Q: The target is a DUF4926 domain-containing protein from Cyanophyceae: MTQPKLLDTVALLIKLPSDRLSLVEENSLALEELPIGLVGTIVHIYDRDDALCRYLVEFSDSQGREYAMATLQAQDFLVLQYELVTV

The starting antibody Fv is: VH: EVQLVQSGAEVKKPGASVKVSCKASGYTRIFKEYHWVRQAPGQGLEWIGGILVNDGFTYYRRKFQGRVTMTADTSTSTVYMELSSLRSEDTAVYYCARVGPPGRYRLIVIYYWGQGTLVTVSS VL: DVQVTQSPSSLSASVGDRVTITCRSSQSLLGPDGYIYLSWYLHKPGKAPQLLIYDASSRASGVPDRFSGSGSGTDFTLTISSLQPEDFATYYCLQSKSSPMTFGQGTKVEIK

Predicted structure:
Amino acid sequence: MTQPKLLDTVALLIKLPSDRLSLVEENSLALEELPIGLVGTIVHIYDRDDALCRYLVEFSDSQGREYAMATLQAQDFLVLQYELVTV
Amino acid sequence: EVQLVQSGAEVKKPGASVKVSCKASGYTRIFKEYHWVRQAPGQGLEWIGGILVNDGFTYYRRKFQGRVTMTADTSTSTVYMELSSLRSEDTAVYYCARVGPPGRYRLIVIYYWGQGTLVTVSS
Amino acid sequence: DVQVTQSPSSLSASVGDRVTITCRSSQSLLGPDGYIYLSWYLHKPGKAPQLLIYDASSRASGVPDRFSGSGSGTDFTLTISSLQPEDFATYYCLQSKSSPMTFGQGTKVEIK
């Protein structure tokens, strides 16, 4: 299984309730939840020998301003990348 | 601005446990990653472990694994470190710390520090 | 585990001196994201540690520009261009690329 890596673009496979979010600043909009399919970027990886990794994912607005972050497991998102496969 | 206030000094006997609290104020909705660091007399800084408050994920330095427990109470913006089976070499000042203000790289940098809590282990 | 080793363990200096402290990591601290997971802290007895430098060379908010950091993937330097009375303290490097995070053993800067 290809492990998610730093700077991977990902899409949520779950809804993220507001209590799972770290909002960037007080002037960020209060969100009830983030929807399935929302795109974010892996900005940090927490690795522990006896547990699955945790991934810090940053969500940005259309101008690239980060507004929320969440710590996710690999099953919580889909890595958005593809490679042309030569057969 | 985030301020971290720790519980007061403790005197314990060998074999006991200690639980140190660290209460945050200010912009507490910023990313919530806390670390605990100690300094024994005449020694340098030693990282003990960290906690991701939002999902309770903890990771500890191996020498403390099995003796340390880090927890958080989000309703009071307080994190805790409990160290059990205390020994005289656990005498130290214990600091809580938190990662920095928003920004990609500053989120992984320990920036805010509590005032420290002296734990003395003596018979 | 990643070890970081500071040099020197202590030094004596006068106000106005240029001070250089080195930190060597057992593994590269350059991440695939281009971030260098090396930071520098100042610590005075009875006070909380204070962040000086992150990303090897970036000054934290409010840190005077007499403090500068530099380094490649394993070799790092903290420089104080003109030592001030408030700079007598112990300095630590911290690697945060790999768990466990590890501090250097510290460099005590004392007044001559």
């Amino acid at each position: 299984m290809t492990q998610p890596k730093l700077l991977d673009t990902v899409a949520l496979l779950i809804k993220l309730p507001s209590d799972r979010l770290s909002l960037v600043e007080e002037n960020s909009l209060a969100l009830e939840e983030l929807p399935i399919g929302l795109v974010g970027t892996i900005v940090h990886i927490y690795d522990r020998d006896d547990a699955l990794c945790r991934y810090l994912v940053e969500f940005s607005d259309s101008q690239g301003r980060e507004y929320a972050m969440a710590t996710l497991q690999a099953q919580d998102f889909l890595v958005l990348q593809y490679e042309l496969v030569t057969v | 601005e985030v301020q971290l206030v720790q519980s007061g000094a403790e005197v314990k006997k060998p074999g006991a446990s200690v639980k140190v609290s660290c209460k945050a104020s200010g912009y507490t909705r910023i990313f919530k990653e806390y670390h605990w660091v100690r300094q024994a007399p005449g020694q340098g800084l030693e990282w003990i472990g960290g906690i991701l408050v939002n999902d309770g994920f903890t990771y500890y330095r191996r020498k403390f694994q099995g003796r340390v427990t880090m927890t958080a109470d989000t309703s009071t913006s307080t994190v805790y470190m409990e160290l059990s089976s205390l020994r005289s070499e656990d005498t130290a000042v214990y600091y809580c710390a938190r990662v920095g203000p928003p920004g990609r790289y500053r989120l992984i940098v320990i920036y805010y520090w509590g005032q420290g809590t002296l734990v003395t282990v003596s018979s | 585990d990643v070890q970081v080793t500071q040099s020197p363990s202590s030094l004596s200096a006068s106000v106005g001196d240029r001070v250089t402290i080195t930190c060597r990591s057992s593994q590269s601290l350059l991440g695939p994201d281009g971030y260098i997971y090396l930071s520098w802290y100042l610590h005075k007895p009875g006070k909380a540690p204070q962040l000086l430098i992150y990303d090897a060379s970036s000054r934290a908010s409010g840190v005077p520009d007499r403090f500068s950091g530099s380094g490649s993937g394993t070799d790092f330097t903290l420089t104080i261009s003109s030592l001030q009375p408030e700079d007598f303290a112990t300095y630590y490097c911290l690697q945060s690329k790999s768990s466990p995070m590890t501090f250097g053993q510290g460099t005590k800067v004392e007044i001559k």

A: All structures and changes in binding discussed here are computed predictions, not laboratory measurements.

Q: Numbering each chain sequentially, what does heavy L52H in CDR-H2 do?

A: Predicted affinity is lower. Heavy Leu52 rests against target Tyr46 and Arg54. The histidine candidate cannot be placed reliably, so its contacts are unknown.

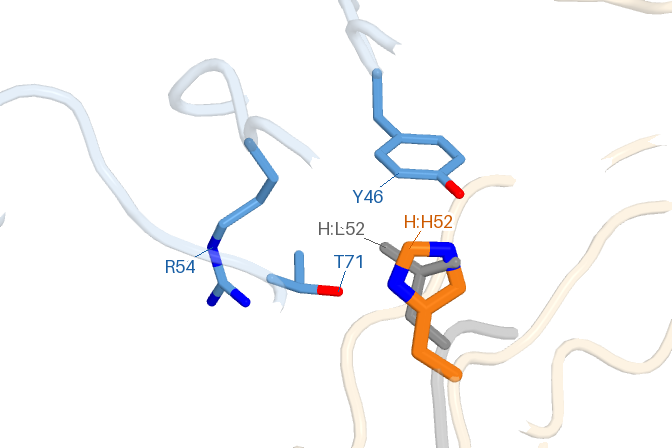
Heavy L52H near target Tyr46, Arg54 and Thr71, with the old side chain gray, the new one orange and target residues blue. Here and below, any dashes link polar atoms that lie close in one sampled model; the description keeps to bonds found in a majority of the models.

Q: What about heavy R104S + light S99T, in CDR-H3 and CDR-L3?

A: Predicted affinity is about the same, so the parent sequence stays. Heavy Arg104's contact with target Val43 and salt bridge to Glu58 disappear, while light Thr99 only grazes target Asp47. Heavy Pro102 and Leu107 also lose contacts, but heavy Tyr105 now meets target Glu58 and Glu66, which may compensate.

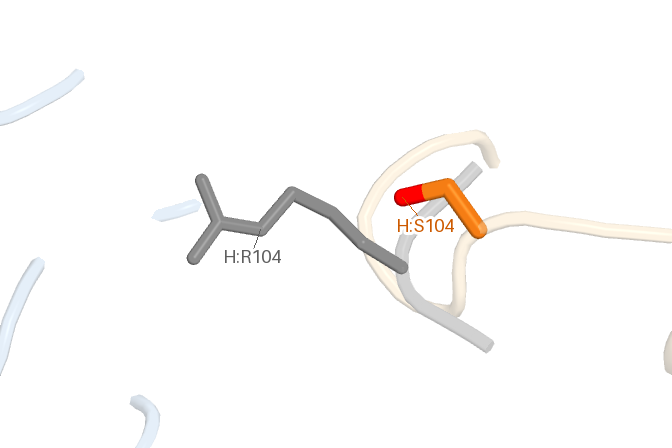
Heavy R104S, with the old binder overlaid on the new pose.

Q: And heavy L52K?

A: This gives much lower predicted affinity, with no dependable pose. Replacing leucine with a positive side chain beside target Arg54 is plausibly unfavorable.

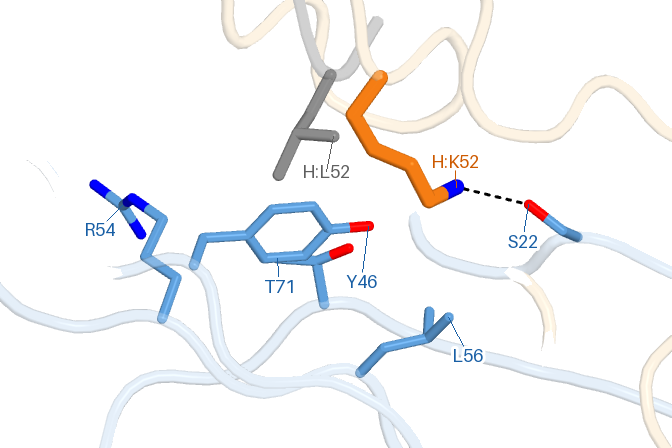
Heavy L52K near target Tyr46, Arg54 and Leu56.

Q: How does heavy L52G fare?

A: It is lower in predicted affinity, and its placement is again uncertain. Glycine has no side chain to replace leucine's packing against target Tyr46 and Arg54, a likely cost.

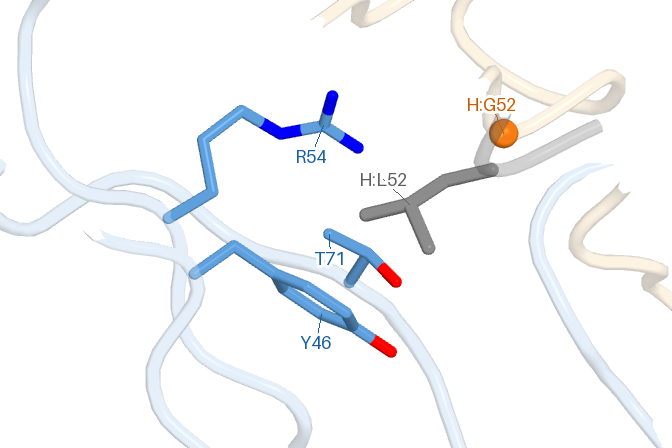
Heavy L52G with target Tyr46, Arg54 and Thr71.

Q: What happens with heavy N54K, also in CDR-H2?

A: Predicted affinity hardly moves. Heavy Asn54 only brushes target Asp19 and Arg20. Lysine hydrogen-bonds to the backbone of target Leu21, but heavy Pro102 loses contact with target Val24.

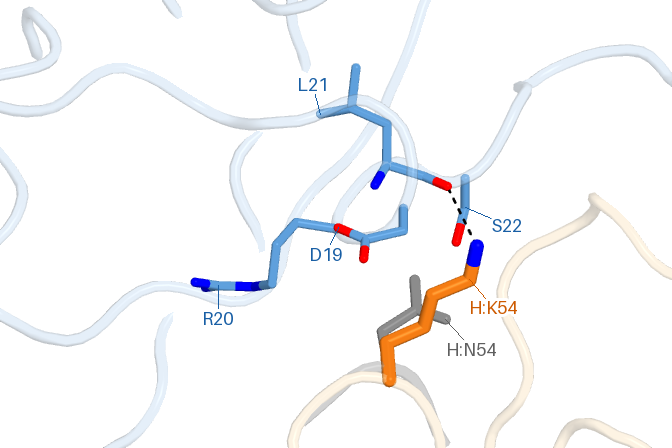
Heavy N54K beside target Asp19, Arg20 and Leu21.

Q: And heavy N54T?

A: Again predicted affinity is similar, leaving the starting design as the parent sequence. Threonine skims target Arg20 and Thr71, exchanging one marginal fit for another.

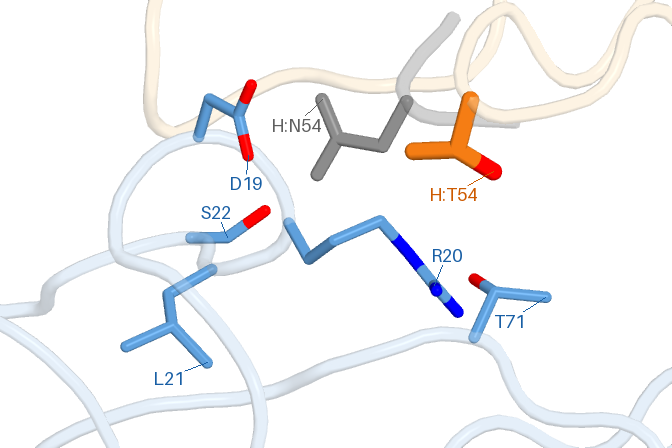
Heavy N54T beside target Asp19, Arg20 and Thr71.

Q: What does heavy T58W do, farther along that loop?

A: Predicted affinity is higher, and this candidate becomes the parent sequence. The backbone hydrogen bond to target Arg48 remains, and tryptophan adds packing against the same residue. A broad aromatic ring suits arginine's flat charged group and aliphatic stem, which may explain the gain.

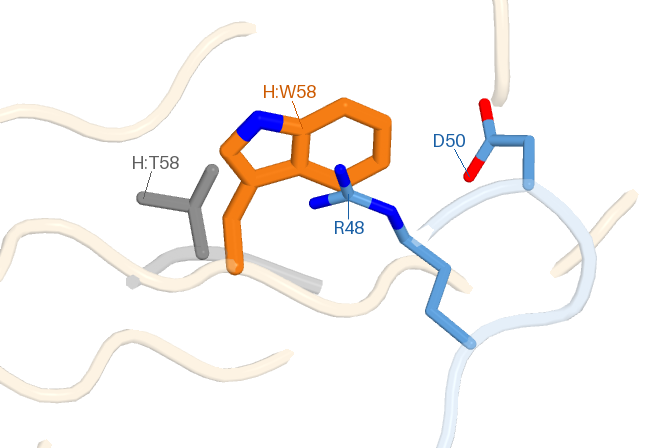
Heavy T58W with target Arg48 and Asp50.

Q: On that background, what about heavy L52T?

A: Predicted affinity is much lower. Threonine still meets target Tyr46 but no longer reaches Arg54, though heavy Asp55 gains contact with target Thr71. Together with histidine, lysine and glycine, this suggests that the site favors leucine's size and nonpolar shape.

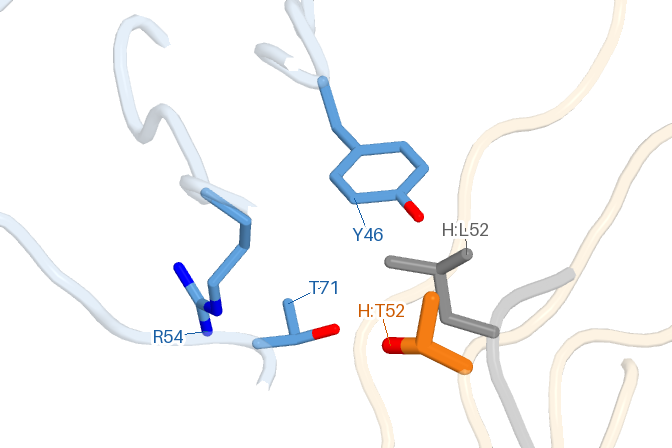
Heavy L52T near target Tyr46, Arg54 and Thr71.

Q: How about heavy F31H in CDR-H1?

A: It yields higher predicted affinity and is carried forward. In the parent sequence, phenylalanine lies against target Ser22 and Leu56. Histidine keeps the Leu56 contact and hydrogen-bonds to target Tyr46. A ring that can both pack and bond apparently outweighs the lost contacts, which include heavy Tyr27 with target Glu26 and heavy Pro102 with target Val24.

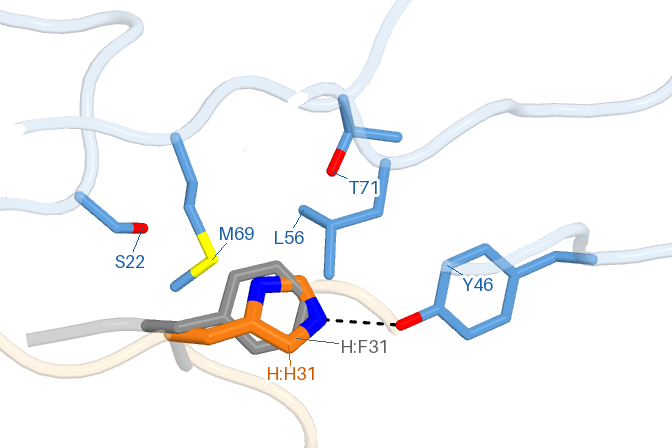
Heavy F31H among target Ser22, Tyr46 and Leu56.

Q: What comes of heavy F57W in CDR-H2?

A: There is little difference in predicted affinity, so phenylalanine stays. Both rings touch target Tyr46 and Arg54, but tryptophan gives up Arg48. Heavy Tyr59 switches from target Tyr46 to Arg48, and heavy Asp55 adds packing against target Arg54, so the contacts seem mostly redistributed.

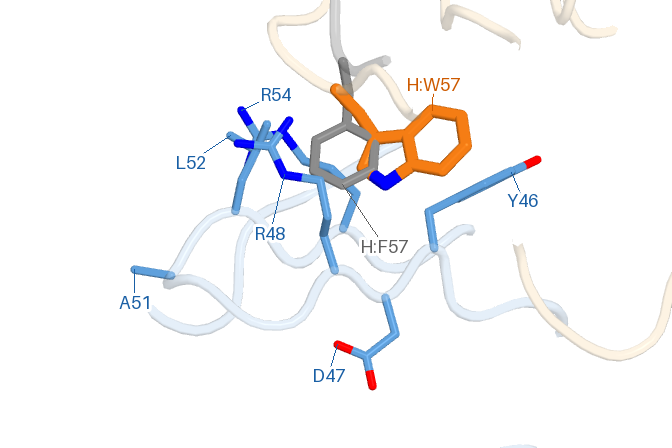
Heavy F57W with target Tyr46, Arg48 and Arg54.

Q: And nearby heavy Y59F?

A: Predicted affinity is higher, and the change joins the parent sequence. Either ring sits against target Tyr46, so that contact does not need the hydroxyl. Heavy Asn54 gains a hydrogen bond to target Arg20, but the contacts at the changed position do not explain the improvement.

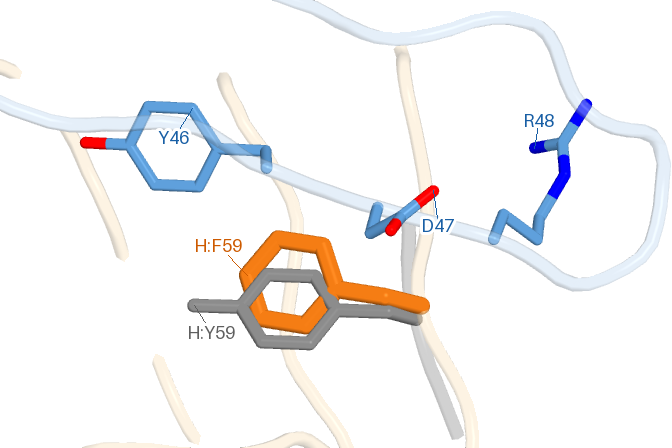
Heavy Y59F near target Tyr46, Asp47 and Arg48.

Q: What about heavy H31M + D55Q, spanning CDR-H1 and CDR-H2?

A: The pair has much lower predicted affinity. Methionine loses histidine's hold on target Tyr46 and Leu56. Glutamine trades the salt bridge with target Arg54 for hydrogen bonds involving backbone atoms, to Arg54 and Thr71, and packing against Thr71. The pose shifts too: heavy Asn54 and Arg106 lose contacts, while heavy Pro102 meets target Ser22 and Leu23. Neither change can be blamed alone.

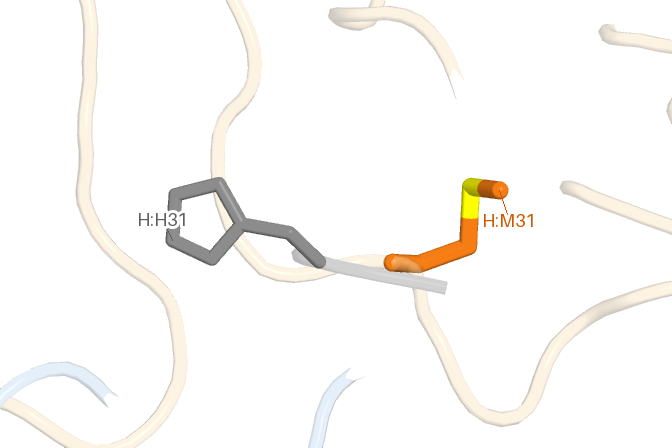
Heavy H31M, with the old binder superimposed on the new pose.

Q: What does heavy G100R in CDR-H3 do?

A: It leaves predicted affinity essentially unchanged and is not kept. Neither glycine nor arginine makes lasting contact with the target.

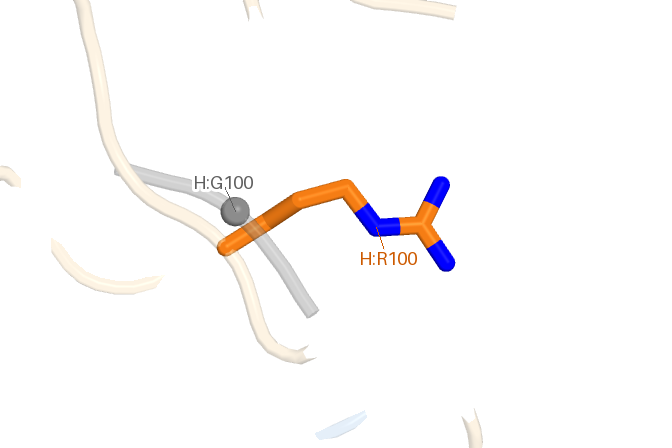
Close-up of heavy G100R.

Q: And heavy N54V + P101L, in CDR-H2 and CDR-H3?

A: Predicted affinity is higher, and both enter the parent sequence. Valine replaces asparagine's hydrogen bond to target Arg20 with packing against Arg20 and Thr71. Heavy Pro101 grazes target Val24, whereas leucine has no stable contact. Heavy Arg29 also gains a hydrogen bond to the backbone of target Ser18. Nonpolar packing or altered loop shape could contribute, but the changes' effects cannot be separated.

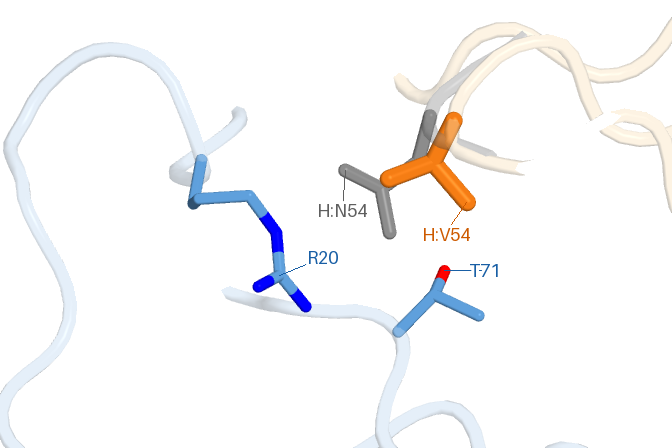
Heavy N54V with target Arg20 and Thr71.

Q: How does heavy R29Y in CDR-H1 compare?

A: Its predicted affinity is much lower. Heavy Arg29 hydrogen-bonds to the backbones of target Ser18 and Leu21, pairs backbone to backbone with Leu23, and lies against Leu23 and Leu31. Tyrosine replaces all this with contact to target Val24, probably because it lacks arginine's flexible reach and array of hydrogen-bond donors.

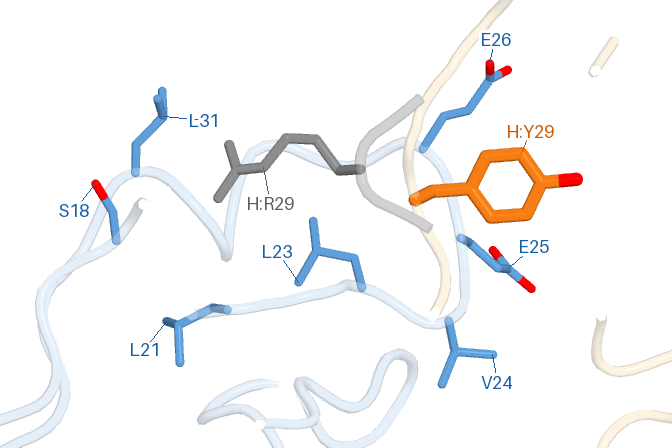
Heavy R29Y among target Ser18, Leu21, Leu23, Val24 and Leu31.

Q: And heavy R29L?

A: Predicted affinity is much lower here too. Leucine makes no persistent target contact, and its side chain cannot supply arginine's hydrogen bonds. Heavy His31 also leaves target Tyr46 and Leu56 for Arg20. A new salt bridge from heavy Arg98 to target Glu26 apparently cannot compensate.

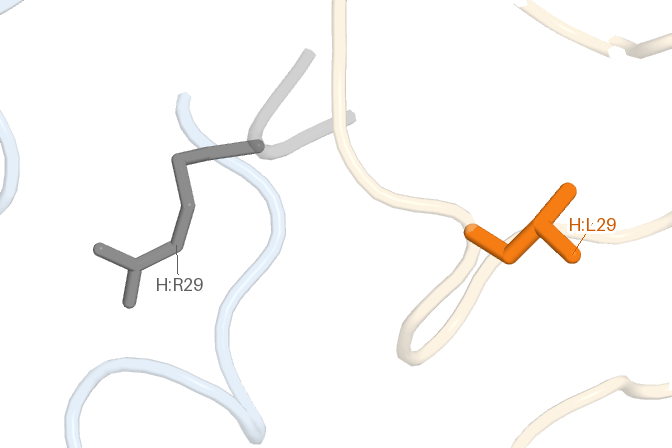
Heavy R29L, with the old binder overlaid on the new pose.

Q: Which candidate is best overall?

A: The one carrying heavy F31H + N54V + T58W + Y59F + P101L, with much higher predicted affinity than the start and a confidently modelled interface. Its sequence is: VH: EVQLVQSGAEVKKPGASVKVSCKASGYTRIHKEYHWVRQAPGQGLEWIGGILVVDGFWFYRRKFQGRVTMTADTSTSTVYMELSSLRSEDTAVYYCARVGLPGRYRLIVIYYWGQGTLVTVSS VL: DVQVTQSPSSLSASVGDRVTITCRSSQSLLGPDGYIYLSWYLHKPGKAPQLLIYDASSRASGVPDRFSGSGSGTDFTLTISSLQPEDFATYYCLQSKSSPMTFGQGTKVEIK

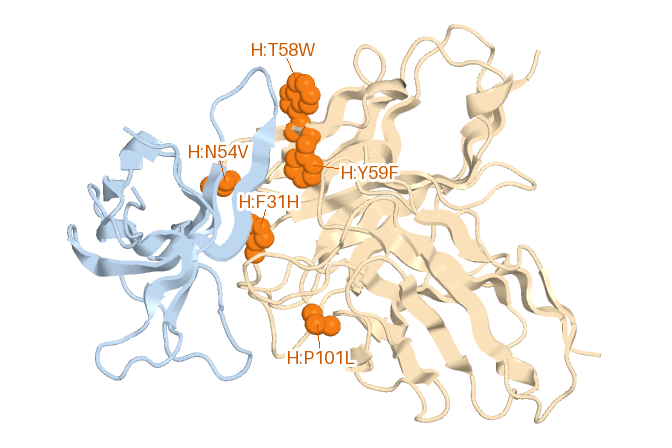
The whole final complex, with the target pale blue, the binder pale orange and side chains that differ from the start as orange spheres.

Q: What does this target want from a binder?

A: The predictions favor surrounding target Tyr46, Arg48 and Arg54, all on strands, with nonpolar and aromatic side chains: heavy Leu52, Phe57, Trp58 and Phe59. Polar partners complete that patch, with heavy His31 and Glu33 hydrogen-bonding to target Tyr46 and heavy Asp55 pairing with target Arg54. They also favor heavy Arg29, a long hydrogen-bond donor that reaches the target backbone. Heavy Val54 fits against target Arg20 and Thr71, though its benefit is seen only alongside heavy Leu101.

Other modelled contacts are not probed by any change. Heavy Tyr105 lies along target Leu23 to Glu26, heavy Arg106 pairs with target Glu58 and Glu66, heavy Ile108 meets target His44, and light Pro32 and Asp33 cover target Leu6.

The predictions argue against small, polar or charged replacements for heavy Leu52, against tyrosine or leucine in place of heavy Arg29, and against giving up heavy His31 and Asp55 together. Extra bulk at heavy position 57 or positive charge at heavy positions 54 and 100 brings no expected gain.